Student: An arginine on the target, the regulatory protein Spx from Limosilactobacillus, meets an aspartate and aromatic rings from a 77-residue minibinder.

The target sequence is MVNLFFHTNDPSKRKAVQWLTQHGITVSQRNIEKEPLTTPEILDLLALSTDGTDDLISKRSHDTKALQMDARNLTINQLAQAIEKSPHILRNPIIFNDHKMVTGFDQEKMGVFISKHQRRLELNRLLANLKKGTPQVQTELI

The starting binder is QDILDKLESLDLKGMSKEEIKEEVKAEFRKRFPDLFAKNPVLKEAFFEVVDNIVSLLDPEDVYEDAFYFALKKVARQ

A model of the two together, with the target as the first chain:
């Protein structure tokens, strides 16, 4: 099961839901315009990020620009409170489980939400196809 | 299988993100020289995956997962 937070029903959000559904992954959706994130919830998202605020914050958002992002003067709690008041500071959508988070729709990264077991099964099929005649990916193994 | 045997992970603890990316690329070149020589499209896909995705991967599975994502990328083309 994967969580998906969104503030805008844009093409990226729709593509992410479609991708997850097509892969048999249950998605729990939350419209954070209607059900705003709390400060603790925002802090939990920041803890999941690999690049910190760069993973979560939309640099192109009007609300981000209006905030006059002086990162050296904002505490993590002050940033979380700003996001709580203005969800459009966040990238859209935010897709996550307990361990991993992807923001926006990125088809290359979405596979991290497929189980390790399923990825290994698919890898075995891809390797078998490589041996059987996909010319661009055929390999001669020692 | 030979490929699966070669996909065993490295200990990547204590390395920066850029160090991890370069170490994974260097080790994969060392493990699969003939594959990359014969499959330049796959080589390109693998290095793009390492640059973009390796920070999301579990360290103990990094080569297996990077190879998986590279093959999926090539298959989408």
């Amino acid at each position: 099961m994967v969580n998906l937070f969104f503030h805008t029903n844009d093409p990226s959000k729709r593509k992410a839901v479609q991708w997850l559904t097509q892969h048999g992954i249950t998605v729990s959706q939350r419209n954070i315009e209607k059900e705003p994130l709390t400060t603790p919830e925002i802090l939990d998202l920041l803890a999941l990020s690999t690049d910190g605020t760069d993973d979560l914050i939309s640099k192109r958002s009007h609300d981000t620009k209006a905030l006059q992002m002086d990162a050296r003067n904002l505490t993590i709690n002050q940033l979380a409170q700003a996001i709580e008041k203005s969800p459009h500071i966040l990238r859209n959508p935010i897709i996550f489980n307990d361990h991993k988070m992807v923001t926006g729709f990125d088809q290359e990264k979405m596979g991290v939400f497929i189980s390790k077991h399923q990825r290994r099964l698919e890898l075995n099929r891809l390797l078998a196809n490589l041996k059987k005649g996909t010319p661009q990916v055929q390999t001669e193994l020692i | 299988q030979d490929i699966l045997d070669k996909l065993e992970s490295l200990d990547l603890k204590g390395m920066s993100k850029e160090e991890i990316k370069e170490e994974v690329k260097a080790e994969f070149r060392k493990r699969f020289p003939d594959l990359f020589a014969k499959n330049p499209v796959l080589k390109e896909a693998f290095f793009e995956v390492v640059d973009n995705i390796v920070s999301l991967l579990d360290p103990e599975d990094v080569y297996e997962d990077a190879f998986y994502f590279a093959l999926k990328k090539v298959a989408r083309q």

How should I read the candidates?

Tutor: That arginine is Arg119. All structures and effects on binding here are computed, not measured. Each candidate is compared with the parent, the best design so far. Substitutions are always in the binder; residues numbered 100 and above, plus Thr50 and Asp51, are the target's.

Student: Phe67 rests against Leu127. How does binding shift, if at all, with Phe67 to Val?

Tutor: It doesn't shift appreciably in the prediction. Valine only grazes Leu123, but Ile3 and Leu35 pick up contacts with the target's tail, which may compensate.

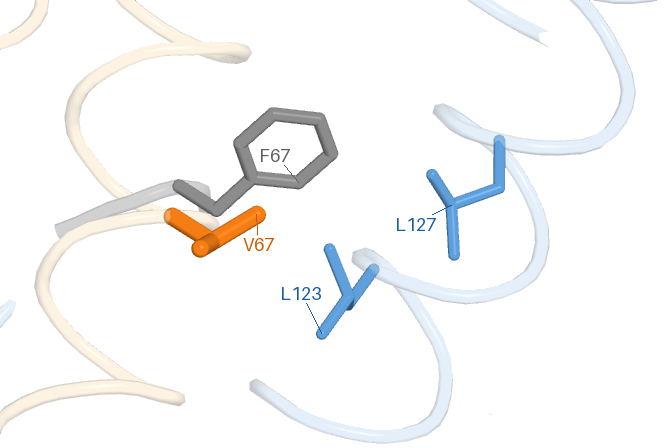
Phe67 to Val near Leu123 and Leu127, with the old side chain gray, the new one orange and target residues blue. In every panel, a dashed line is a polar contact in that particular model; the text follows the consensus of the predictions, so the two can differ.

Student: Ile53 lies against Glu108 and Lys109, and Asp65 forms a salt bridge with Arg119. Is Ile53 to Leu with Asp65 to Tyr deleterious?

Tutor: Yes, severely so in the prediction, which finds no reliable placement for the binder. Losing the charge opposite Arg119 is a plausible cause, though either substitution could be responsible.

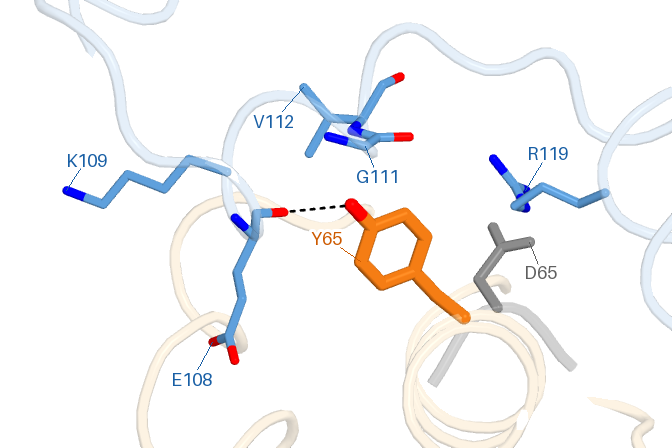
Asp65 to Tyr, with Glu108, Lys109, Val112 and Arg119.

Student: Leu71 touches Leu126 and Leu127, Lys72 pairs with Glu122 and touches Leu126, and Arg76 meets Gln107. What are Leu71 to Ile, Lys72 to Met and Arg76 to Ser likely to do together?

Tutor: Likely diminish binding greatly; the modelled arrangement becomes uncertain. Removing positive charges and reshaping a hydrophobic contact may all contribute.

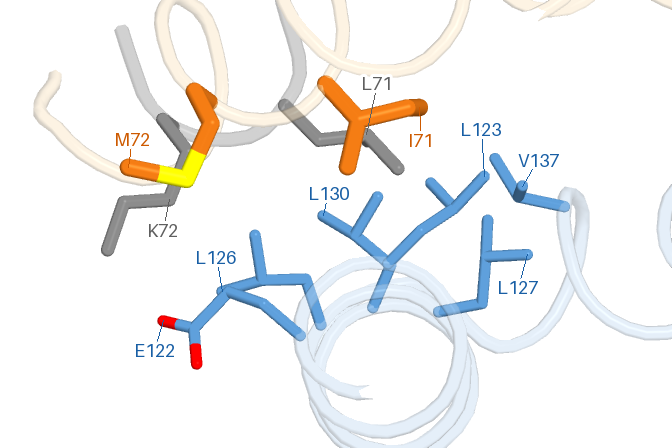
Leu71 to Ile and Lys72 to Met, with Glu122, Leu126 and Leu127.

Student: How does binding shift with just Leu71 to Ala, at that contact with Leu126 and Leu127?

Tutor: Downward, by prediction. Alanine keeps Leu126 but loses Leu127, and the binder moves. Leucine's reach seems necessary to span this hydrophobic patch.

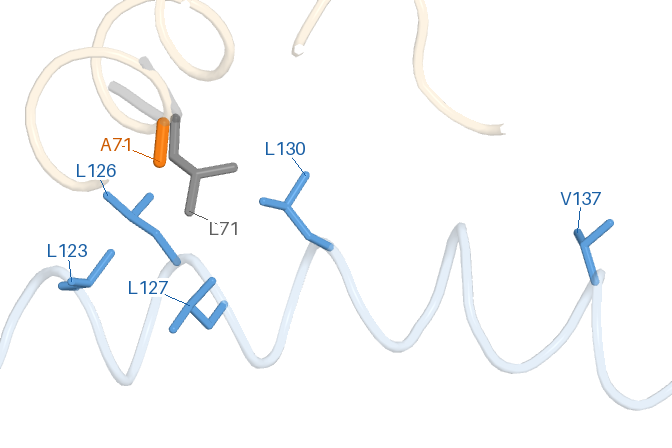
Leu71 to Ala, with Leu123, Leu126 and Leu127.

Student: Leu7 has no lasting target contact. Is Leu7 to Glu deleterious?

Tutor: No, it is predicted to be neutral. Glutamate also stays clear of the target, which probably explains the tolerance.

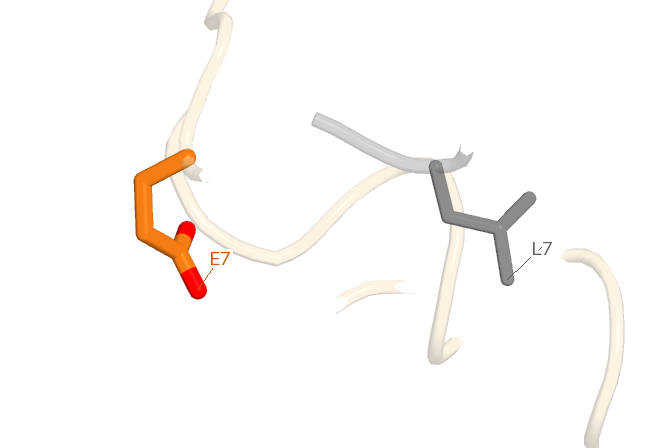
Leu7 to Glu, with the old binder laid onto the new pose and no target residue close enough to draw.

Student: Ile3 and Phe67 both touch Leu127. What are Ile3 to Tyr and Phe67 to Trp likely to do?

Tutor: Likely enhance binding, so this candidate becomes the parent. Both rings touch Leu127, and Trp67 also reaches Leu123. Larger aromatics probably cover the leucines better, though the credit belongs to the pair.

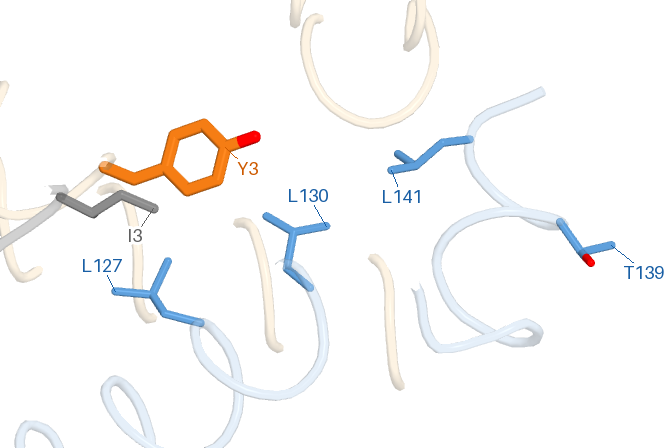
Ile3 to Tyr, with Leu127, Leu130 and Leu141.

Student: Asp58 brushes Lys100, while Tyr68 sits against Arg119, Glu122 and Leu123. How does binding shift with Asp58 to Gln and Tyr68 to Phe?

Tutor: Sharply downward in the prediction, with no dependable binding position. Phenylalanine lacks the hydroxyl that can hydrogen-bond to Glu122. That may matter, but Asp58 changes too.

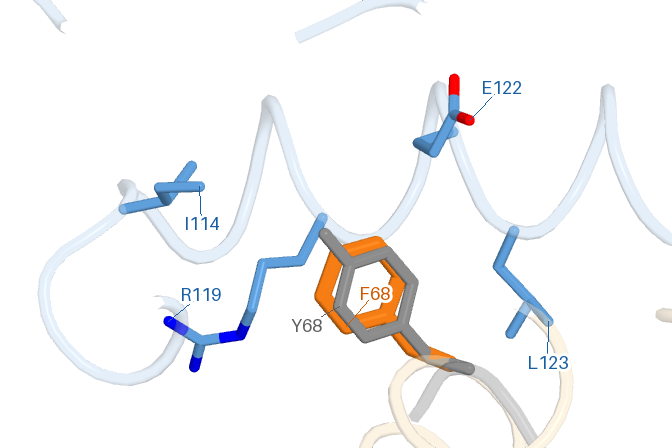
Tyr68 to Phe, with Arg119, Glu122 and Leu123.

Student: Ala66 makes no regular target contact. Is Ala66 to Val deleterious?

Tutor: No, it is predicted to be advantageous, and it is carried forward. Valine doesn't engage the target either, but Leu4 now meets Leu123, Trp67 reaches Leu130, and Asp58 pairs with Lys100. Perhaps the extra bulk adjusts how the binder's helices sit.

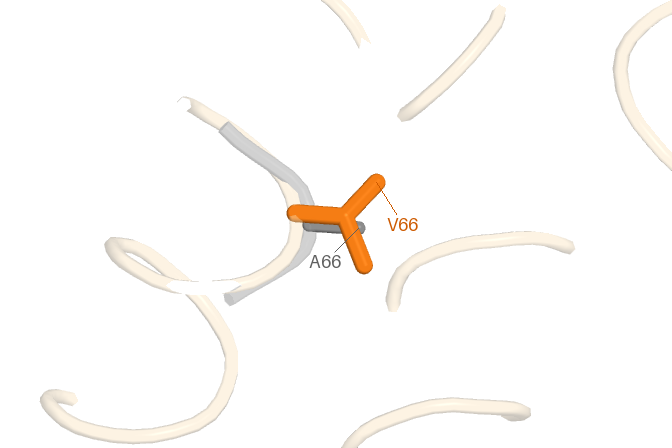
Ala66 to Val, with no target residue close enough to draw.

Student: Leu35 touches Leu130, Ser55 touches Thr50, and Asp58 has that salt bridge to Lys100. What are Leu35 to Gly, Ser55 to Gly and Asp58 to Asn likely to do?

Tutor: Likely diminish binding. Gly35 only skims Glu140, Gly55 only skims Thr50, and the salt bridge goes. Trp67 also loses its leucine contacts, perhaps because glycines loosen the helices around it.

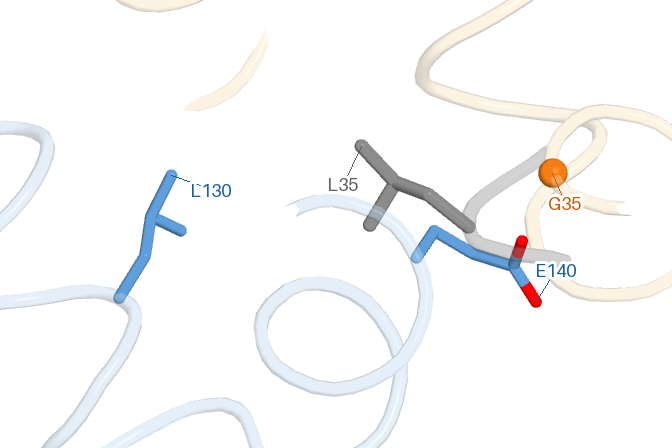
Leu35 to Gly, with Leu130 and Glu140.

Student: Asp61 pairs with Lys116, and Asp65 with Arg119. How does binding shift with Asp61 to Trp and Asp65 to Gln?

Tutor: Far downward, as modelled, leaving no trustworthy pose. This basic patch probably needs acidic partners. Both candidates lacking Asp65 fare badly, although neither isolates it.

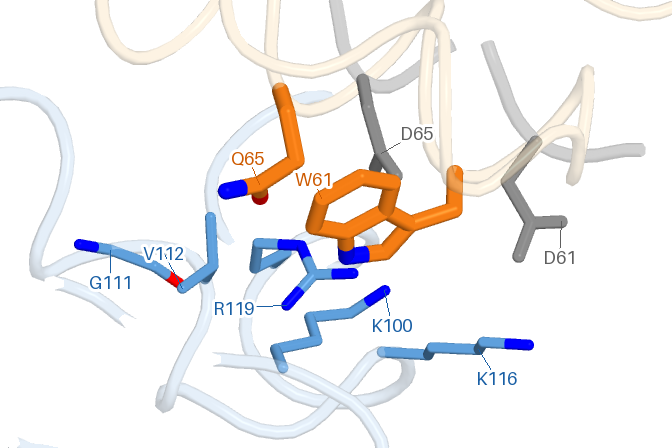
Asp61 to Trp and Asp65 to Gln, laid onto the parent's pose, with Lys116 and Arg119.

Student: Ser55 touches Thr50, while Val74 and Ala75 have no consistent target partners. Is combining Ser55 to Tyr, Val74 to Ile and Ala75 to Tyr deleterious?

Tutor: Yes, according to the prediction. Tyr55 keeps Thr50 and hydrogen-bonds to Lys109, Ile74 reaches Val137, and Tyr75 meets Leu126 and Pro135. Yet Lys17 no longer rests against Thr50, nor Lys72 against Glu122. The added bulk may disturb the existing fit.

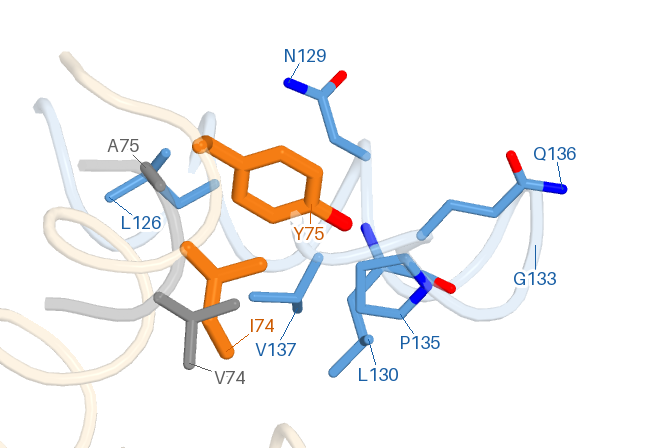
Ala75 to Tyr and Val74 to Ile, with Leu126, Pro135 and Val137.

Student: Asn52 grazes Lys109. What's Asn52 to Gln likely to do?

Tutor: Likely nothing. Glutamine is similarly polar and just as marginal a contact. Leu35 and Lys38 gain tail contacts while Trp67 loses Leu130, and the parent stays.

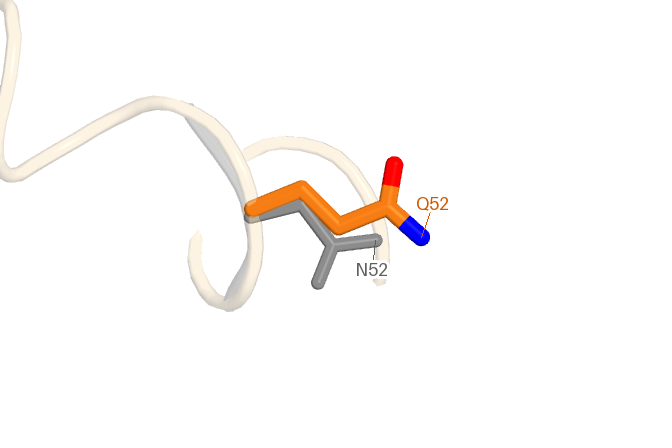
Asn52 to Gln, with no target residue close enough to draw.

Student: Lys17 touches Thr50 and pairs with Asp51, Glu22 has no stable target contact, and Glu64 pairs with Arg120 and touches Leu123. How does binding shift with Lys17 to Leu, Glu22 to Ala and Glu64 to Ala?

Tutor: Upward, by prediction, making this the parent. Ala64 still touches Arg120, while Leu17 and Ala22 stay off the target. The salt bridges at 17 and 64 vanish, as does Asp58's. Alanine favors helices, which might help, but the contacts don't explain the gain.

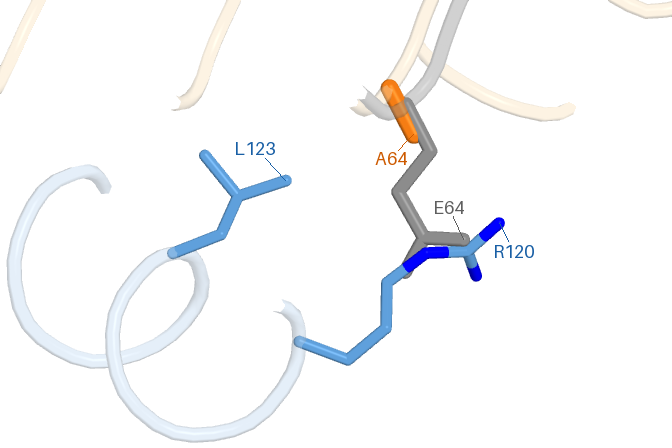
Glu64 to Ala, with Arg120 and Leu123.

Student: Tyr68 lies against Arg119, Glu122 and Leu123, hydrogen-bonding to Glu122. Is Tyr68 to Arg deleterious?

Tutor: Yes, predicted binding falls drastically, and the binder has no convincing placement. Arginine could pair with Glu122, but it removes the ring and puts positive charge beside Arg119. Taken with the phenylalanine candidate, this suggests that both ring and hydroxyl matter.

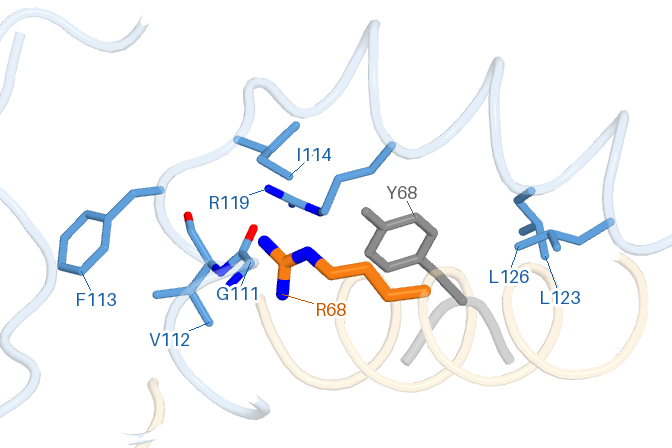
Tyr68 to Arg, laid onto the parent's pose, with Arg119, Leu123 and Leu126.

Student: Pro33 brushes Glu140, Lys38 touches Gln136, and Ile53 rests against Glu108 and Lys109. What are Pro33 to Gly, Lys38 to Arg and Ile53 to Thr likely to do?

Tutor: Likely diminish binding. Gly33 and Arg38 lose contact, Thr53 only skims Lys109 and Val112, and Leu35 leaves Leu130. Thinner hydrophobic packing is one plausible reason.

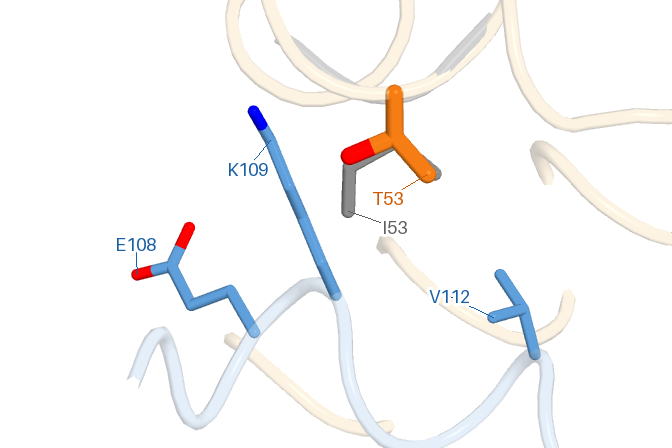
Ile53 to Thr, with Glu108, Lys109 and Val112.

Student: How does binding shift with Lys38 to Leu alone, where lysine touches Gln136?

Tutor: Predicted binding stays about level, so the parent stands. Leucine keeps Gln136 and adds Thr134, while Phe32 meets Leu141. This contact apparently doesn't depend on charge.

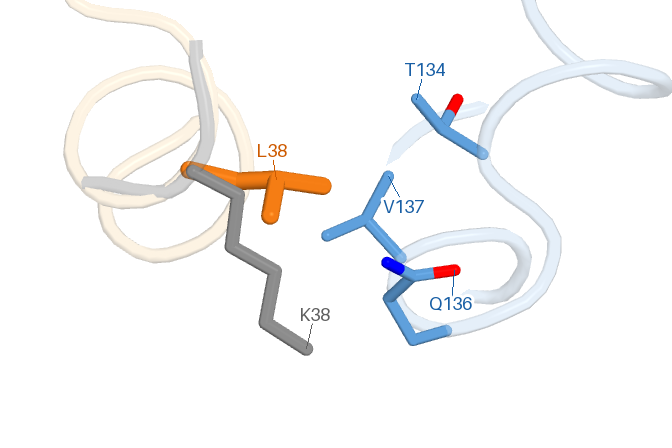
Lys38 to Leu, with Thr134, Gln136 and Val137.

Student: Leu35 touches Leu130 and Val137, with a backbone hydrogen bond to Glu140. Ile53 touches Glu108 and Lys109. Is Leu35 to Ile with Ile53 to Lys deleterious?

Tutor: Yes, strongly so in the prediction. Lys53 keeps its neighbors, forms a salt bridge with Glu108 and hydrogen-bonds to its backbone. But Ile35 disengages, Leu42 leaves Leu130, and Lys73 no longer rests against Glu108. The new polar bonds apparently can't repay the lost packing, though the blame can't be divided.

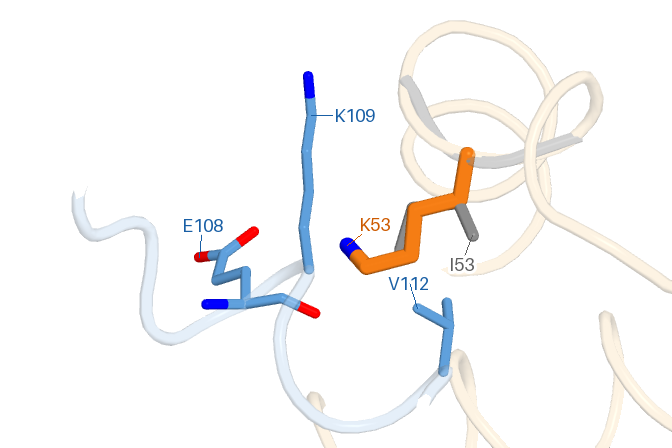
Ile53 to Lys, with Glu108, Lys109 and Val112.

Student: Phe69 lies against Gly111, Val112 and Arg119. What's Phe69 to Tyr likely to do?

Tutor: Likely diminish binding. Tyrosine hydrogen-bonds to the backbone of Gly111 and Val112 but stops packing against Val112 and Arg119, and Leu35 loses Leu130. Accommodating the hydroxyl probably displaces the ring.

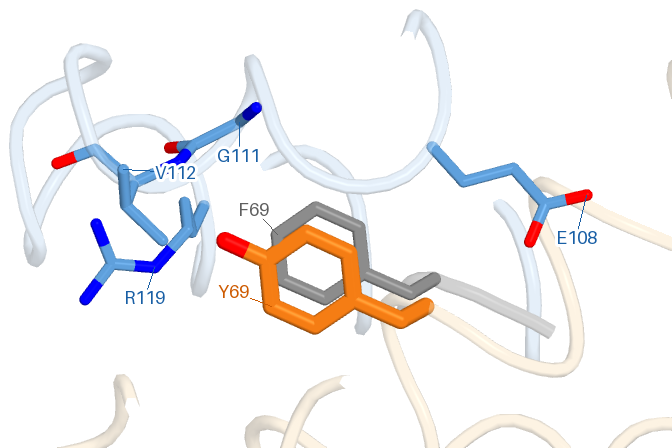
Phe69 to Tyr, with Gly111, Val112 and Arg119.

Student: Which design is best overall?

Tutor: The one carrying Ile3 to Tyr, Lys17 to Leu, Glu22 to Ala, Glu64 to Ala, Ala66 to Val and Phe67 to Trp. It is predicted to bind far better than the start, with a confidently modelled interface.

Its sequence is QDYLDKLESLDLKGMSLEEIKAEVKAEFRKRFPDLFAKNPVLKEAFFEVVDNIVSLLDPEDVYADVWYFALKKVARQ

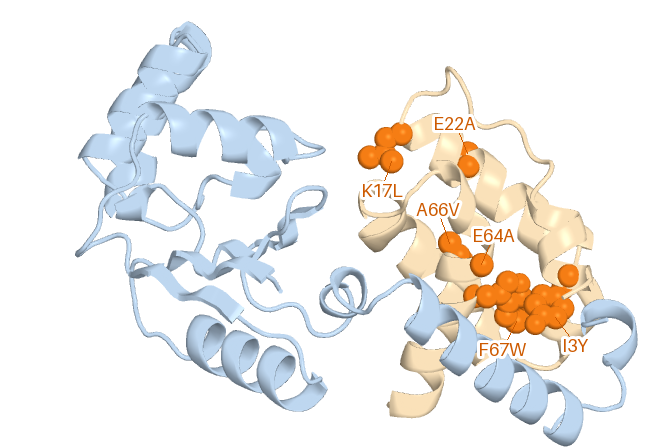
The final complex, with the target pale blue, the binder pale orange and side chains differing from the start as orange spheres.

Student: What does this target want from a binder?

Tutor: The predictions favor large hydrophobic side chains over Leu123, Leu126, Leu127 and Leu130, supplied by Tyr3, Trp67, Leu71 and Leu35, with Val66 helping indirectly. Around Arg119 they favor Tyr68, whose hydroxyl reaches Glu122, and an unadorned phenyl ring at 69.

They also favor keeping Asp61 and Asp65 opposite Lys116, Arg120 and Arg119, Lys72 opposite Glu122, and Ile53 against Glu108 and Lys109, although those positions change only in combinations. The salt bridges from 17, 58 and 64 look dispensable, and 7, 38 and 52 tolerate the substitutions tried.

The changes they disfavor are shrinking Leu71, replacing Tyr68, stripping the central aspartates, and trading snug packing for extra polar bonds.